Student: The site on this Roadblock/LAMTOR2 domain-containing protein from Desulfuromonadales mixes charged, polar and greasy groups. How does a nanobody make up for the water it must displace from such a surface?

The target is: MSAAKRFAQRITQVNGVASFVLTRSDGLVVVHNLADPDDLATTVTLAGANALAIRKTIGFSQFKYLFLPHRHGEHLLIFSLDKYFLGVQVRDDCDSAALIEEISGYLQSLLSQGRPD

The starting nanobody is: QVQLQESGGGTVQPGGSLKLSCSAAPERTFRIFLMGWFRQAPGQEREFVAGIISPEGYTYYADSVKGRFTISRDNAMNAVYLQMNSVKAEDTAVYYCAADHFVTSRDSAEGYDYWGQGTQVTVSS

Tutor: By matching its shape and chemistry. The structures and binding changes here are all computed, with no measurement to confirm them. Numbering is sequential along each chain, not by an antibody scheme, and every mutation is in the binder.

Student: The first trial is G to W at position 111 in CDR3, where the glycine backbone hydrogen-bonds to target K5. Would you keep it or drop it?

Tutor: Drop it; predicted binding suffers greatly. No reliable pose emerges, perhaps because tryptophan is too bulky to fit beside that lysine.

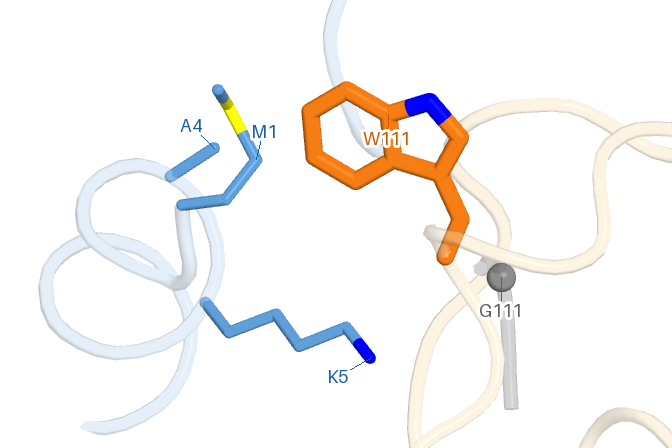
G to W at position 111, with the old side chain gray, the new one orange, and target M1, A4 and K5 blue. In every panel, a dashed line is a polar contact in that particular model; a bond that most other predictions lack is treated as absent in the text.

Student: Characterise H to Y at position 101, where the histidine grazes target N33.

Tutor: Very unfavourable: modelled binding falls sharply. The binder's placement becomes uncertain, which so faint a contact doesn't explain.

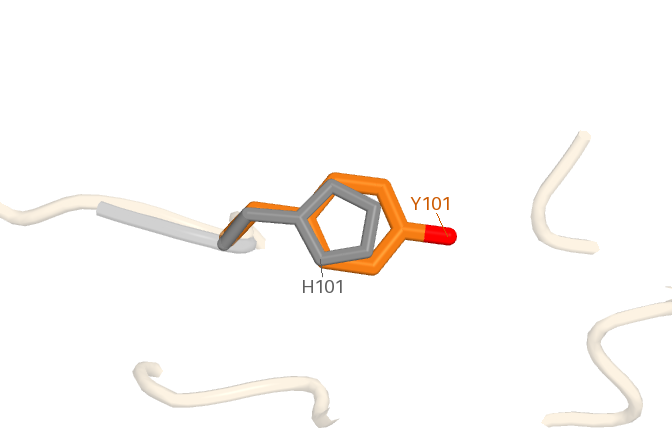
H to Y at position 101, with no target residue near enough to draw.

Student: Take F to L at position 30, P to R at 55, Y to R at 58 and R to P at 106. Binder F30 rests against target Q9 and Q13, Y58 brushes target A35, and the others have no lasting contact. Does the binder attach better?

Tutor: Yes, it is predicted to, and this becomes the best design so far. R58 forms salt bridges with target D36 and D38, L30 skims target T12, and binder F33 gains target L34 and A35. R55 and P106 stay free. Charge pairing plausibly helps, though no mutation is isolated.

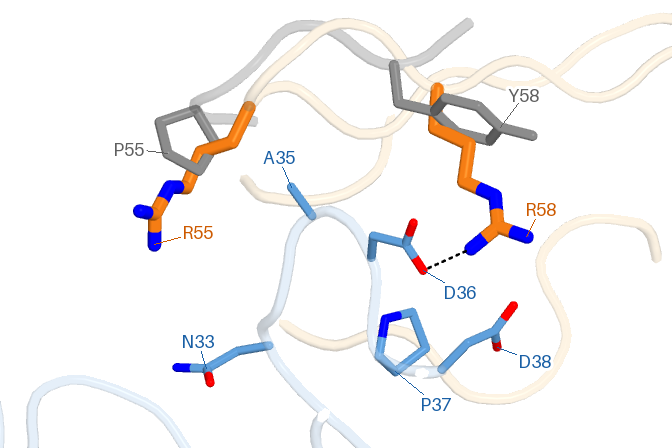
Y to R at position 58 and P to R at 55, with target A35, D36 and D38.

Student: Binder D113 lies against target K5 in a salt bridge. Does D to N at position 113 give better predicted affinity than the best design so far?

Tutor: No, poorer predicted affinity. N113 only grazes target M1 and K5, and binder F33 loses target A35, although the backbone of binder E110 gains a hydrogen bond to the lysine. Asparagine is similar in size but neutral, so the charge probably matters. D113 stays.

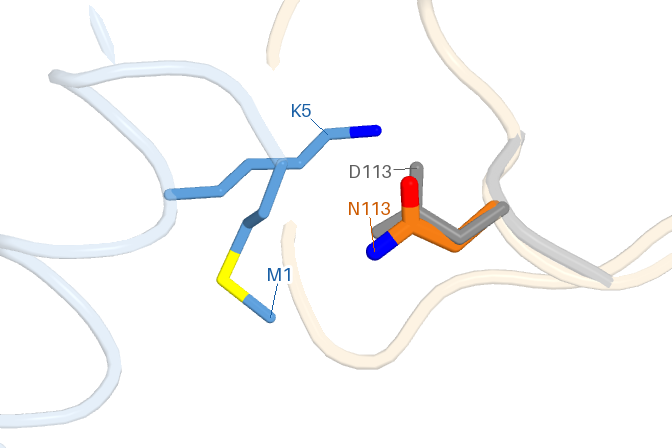
D to N at position 113, with target M1 and K5.

Student: Consider E to K at position 56, D to R at 100, Y to L at 112 and D to Y at 113. Both aspartates pair with target K5, Y112 brushes it, and E56 has no stable partner. Keep or drop?

Tutor: Drop it; expected binding is far weaker, with no dependable pose. Removing both acids and putting arginine near the lysine probably turns attraction into repulsion.

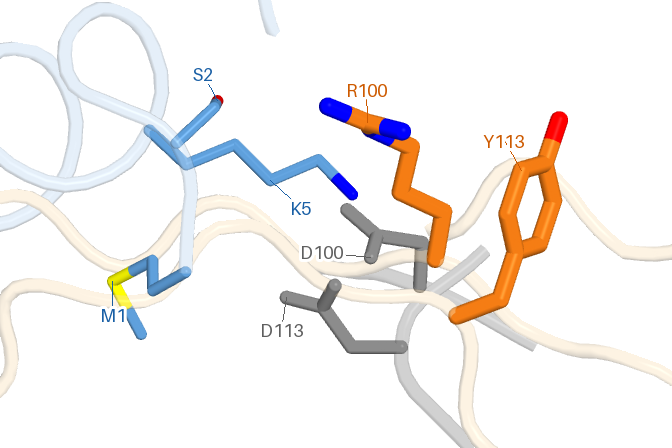
D to Y at position 113 and D to R at 100, overlaid on the earlier pose, with target M1, S2 and K5.

Student: Characterise L to I at position 30, F to R at 102, Y to R at 112 and D to E at 113. Binder F102 nestles among target K5, A8, Q9 and F20. L30 skims target T12, while Y112 brushes the lysine that D113 pairs with.

Tutor: Strongly unfavourable for computed binding, and the pose is unresolved. Burying arginine where a greasy ring sits is a likely cost, but the others may contribute.

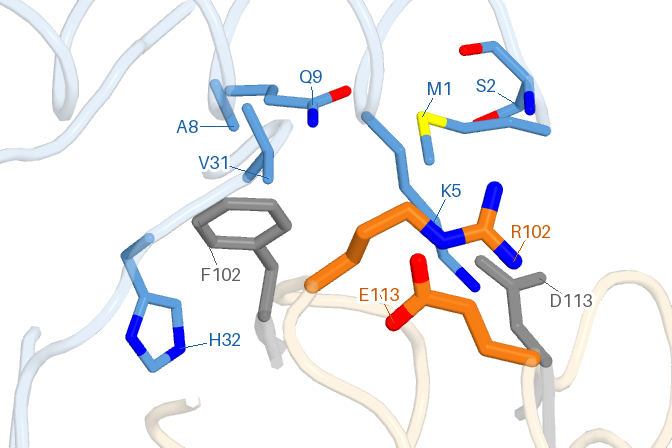
F to R at position 102 and D to E at 113, overlaid on the earlier pose, with target K5, A8 and Q9.

Student: Now F to E at position 33, R to V at 58, F to Q at 102 and G to L at 111. F33 covers target N33, L34 and A35, R58 pairs with the target's aspartates, and F102 and G111 meet target K5. Is attachment better?

Tutor: No, it is predicted to attach far less well. No clear pose appears, possibly because salt bridges and aromatic packing go together.

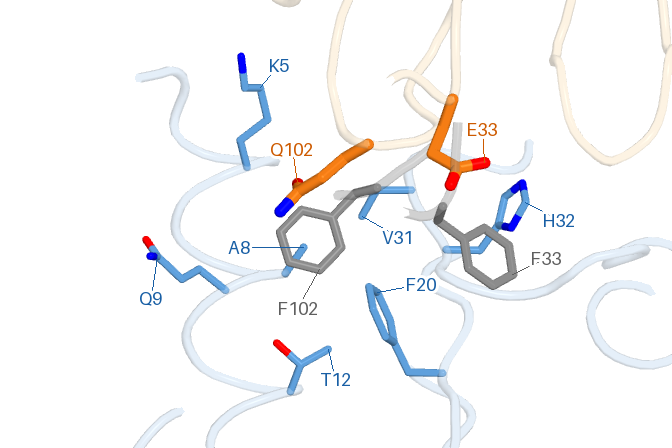
F to Q at position 102 and F to E at 33, with target K5, A8, Q9 and F20.

Student: Does expected affinity rise with F to L at position 33, D to N at 100, T to V at 104 and G to A at 111? F33 lies along target N33 to A35; the others contact target K5, with T104 also reaching target V31.

Tutor: No, expected affinity is much poorer, and placement is unreliable. These modest substitutions remove a charge and a hydroxyl near the lysine, which may be the trouble.

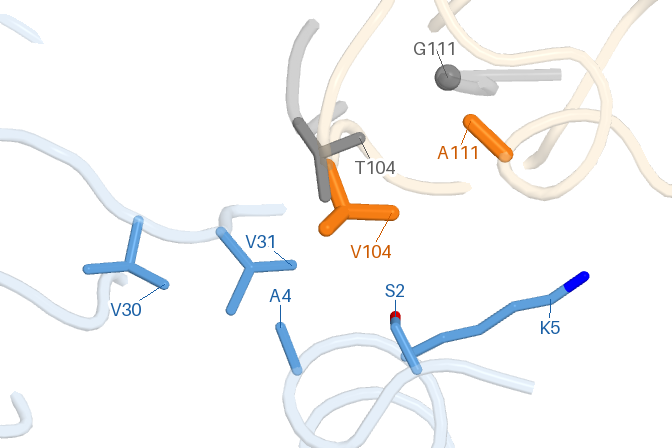
T to V at position 104 and G to A at 111, with target K5 and V31.

Student: Would you keep F to S at position 33 alone, given that the ring touches target N33, L34 and A35?

Tutor: Keep it; predicted binding improves, making this the best design so far. S33 retains only target N33, so the contacts don't explain the gain.

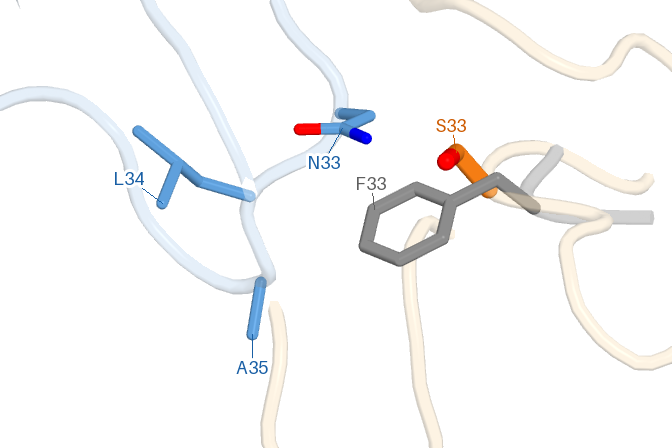
F to S at position 33, with target N33, L34 and A35.

Student: Characterise E to G at position 56, where the glutamate has no consistent target contact.

Tutor: Neutral: modelled binding is about unchanged. Glycine finds no partner either, which is probably why. E56 stays.

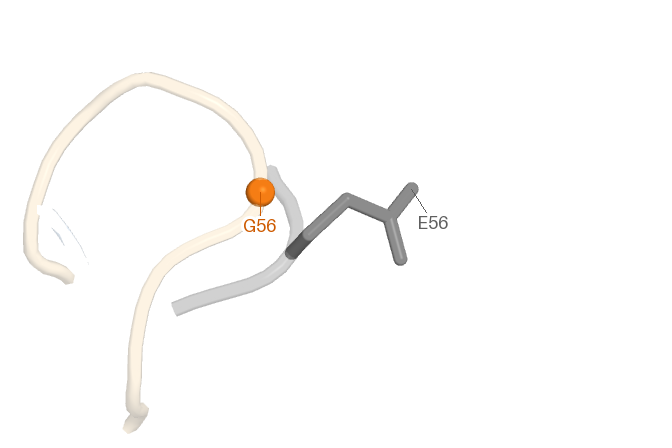
E to G at position 56, with no target residue within drawing range.

Student: Take S to Y at position 33, R to P at 58, V to A at 103 and G to D at 111. In order, the old residues contact target N33, D36 with D38, H32, and K5. Does it attach better?

Tutor: No, less well by prediction, so it is set aside. Y33 spans target N33 to A35, A103 preserves the backbone hydrogen bond with target H32, and D111 holds target K5 while adding hydrogen bonds to target S2. However, R58's salt bridges vanish, and binder I53, D100 and F102 each lose some packing, though F102 picks up target N33. The losses seem to outweigh the gains.

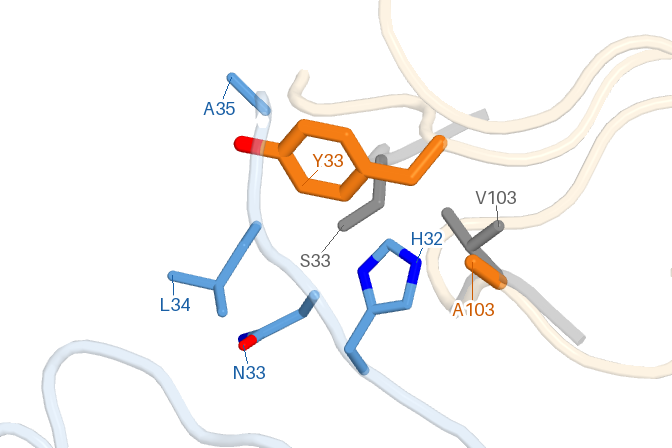
V to A at position 103 and S to Y at 33, with target H32 through A35.

Student: Is computed affinity better with G to S at position 57, D to H at 100, Y to D at 112 and D to P at 113? G57 grazes target A35, and Y112 grazes target K5, the partner of both aspartates.

Tutor: No, computed affinity is far poorer, without a trustworthy pose. The new acid at 112 apparently cannot replace those removed, and proline may distort the loop.

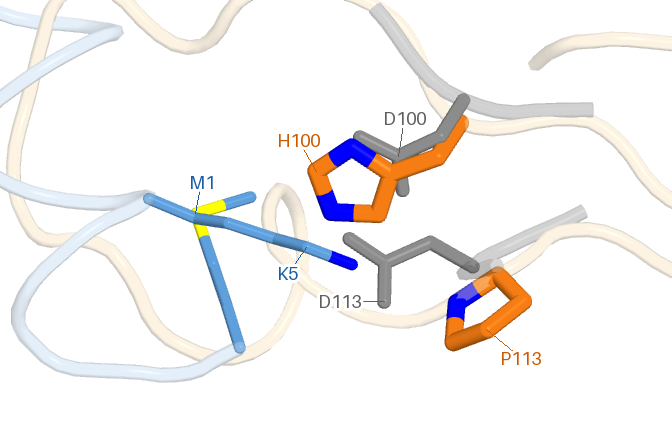
D to P at position 113 and D to H at 100, overlaid on the earlier pose, with target M1 and K5.

Student: Binder S54 just reaches target A35. Keep or drop S to L at position 54?

Tutor: Drop it; predicted binding suffers badly. Leucine finds no steady partner, binder S33 loses target N33, and binder R55 replaces I53 against target A35. Binder E56 comes close to target D36, suggesting repulsion between the acids.

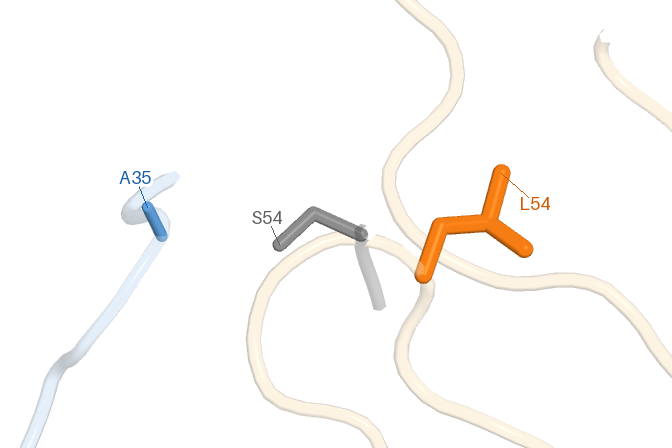
S to L at position 54, with target A35.

Student: Characterise S to N at position 33, I to F at 53, V to L at 103 and T to F at 104. The old residues touch target N33, A35, H32, and K5 with V31, respectively.

Tutor: Highly unfavourable: modelled binding drops steeply, and no pose is convincing. Every side chain grows, so crowding is plausible.

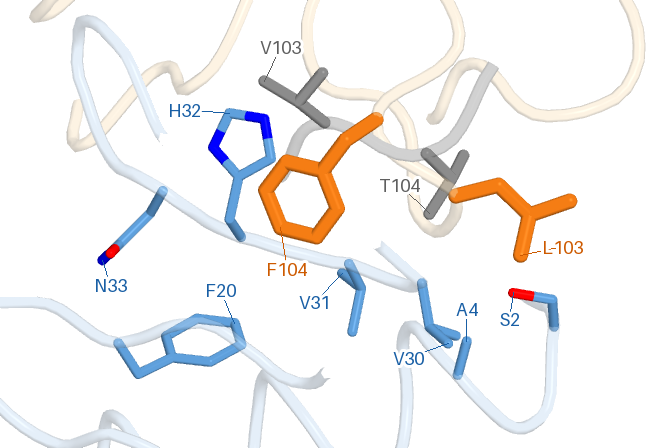
T to F at position 104 and V to L at 103, overlaid on the earlier pose, with target V30, V31 and H32.

Student: Binder D100 presses against target K5 and pairs with its charge. Does D to Y at position 100 improve attachment?

Tutor: No, predicted attachment is far weaker, and the pose is in doubt. This lone mutation suggests that the lysine needs a compact acid here.

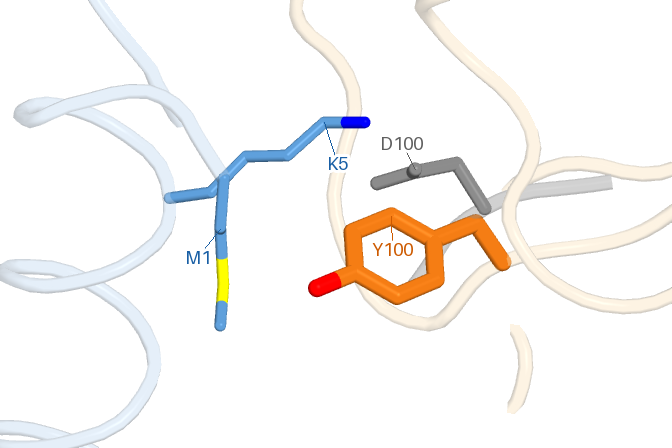
D to Y at position 100, with target M1 and K5.

Student: What about I to L at position 53, G to V at 111, Y to G at 112 and D to G at 113? I53 leans on target A35 and the rest adjoin target K5. Is expected affinity better?

Tutor: No, expected affinity is much poorer, with no settled pose. Losing D113's charge and loosening CDR3 could both contribute.

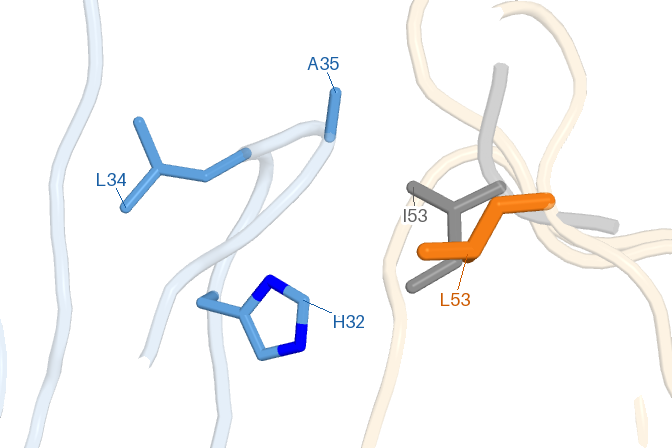
I to L at position 53, with target H32, L34 and A35.

Student: Consider R to P at position 31, S to L at 54, E to G at 56 and H to Y at 101. R31 and E56 lack steady contacts, while S54 brushes target A35 and H101 target N33. Keep or drop?

Tutor: Keep it; predicted binding improves. P31 and L54 have no lasting partners, G56 skims target A35, and Y101 skims target N33. Binder L30 now rests on target T12, and R55 on target A35. Both L54 and Y101 fare badly alone, so context matters. Removing E56 may relieve the repulsion seen with L54, but the contacts don't explain why Y101 is now tolerated.

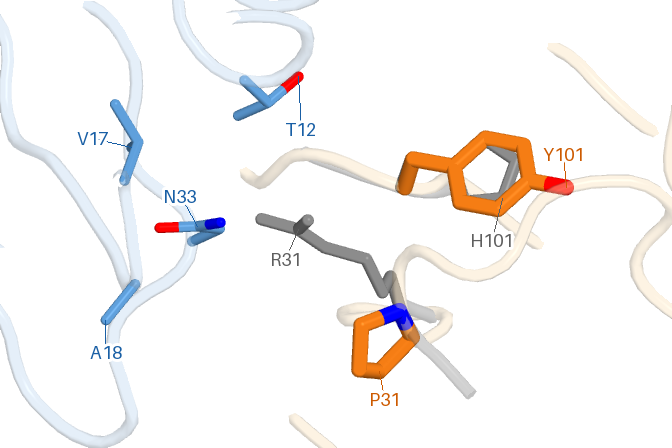
H to Y at position 101 and R to P at 31, with target T12, V17, A18 and N33.

Student: Which design is best overall?

Tutor: That one, which is predicted to bind far better than the start. It carries the new residues L30, P31, S33, L54, R55, G56, R58, Y101 and P106.

Its sequence is: QVQLQESGGGTVQPGGSLKLSCSAAPERTLPISLMGWFRQAPGQEREFVAGIILRGGRTYYADSVKGRFTISRDNAMNAVYLQMNSVKAEDTAVYYCAADYFVTSPDSAEGYDYWGQGTQVTVSS

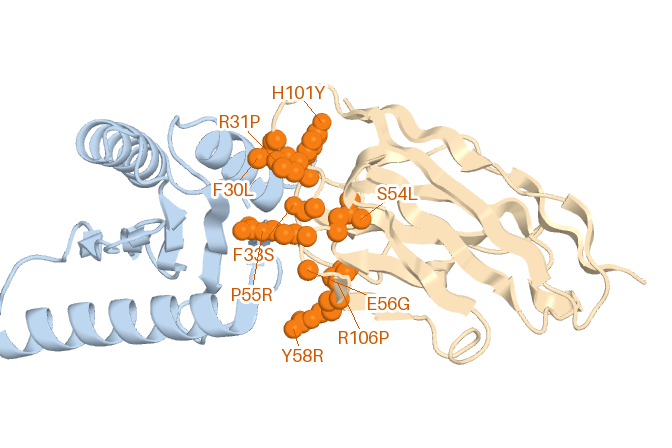
The whole final complex, with the target pale blue, the binder pale orange, and side chains differing from the start as orange spheres.

Student: What does this target want from a binder?

Tutor: The predictions favour a CDR3 that surrounds target K5, with aspartates at 100 and 113, a compact T104 and a backbone hydrogen bond from G111. They favour an aromatic F102 between the target's helix and its F20 and V31, and backbone pairing between binder V103 and target H32. Around that core, the preferred design sets a positive R58 against target D36 and D38, packs I53 and R55 against target A35, meets target T12 with L30 and a hydrogen bond from R28, and has a small serine at 33.

They argue against removing the CDR3 acids, charging position 102, adding bulk at 104 or 111, or bringing an acid near target D36, though the evidence at 102 and 104 comes only from combined mutations.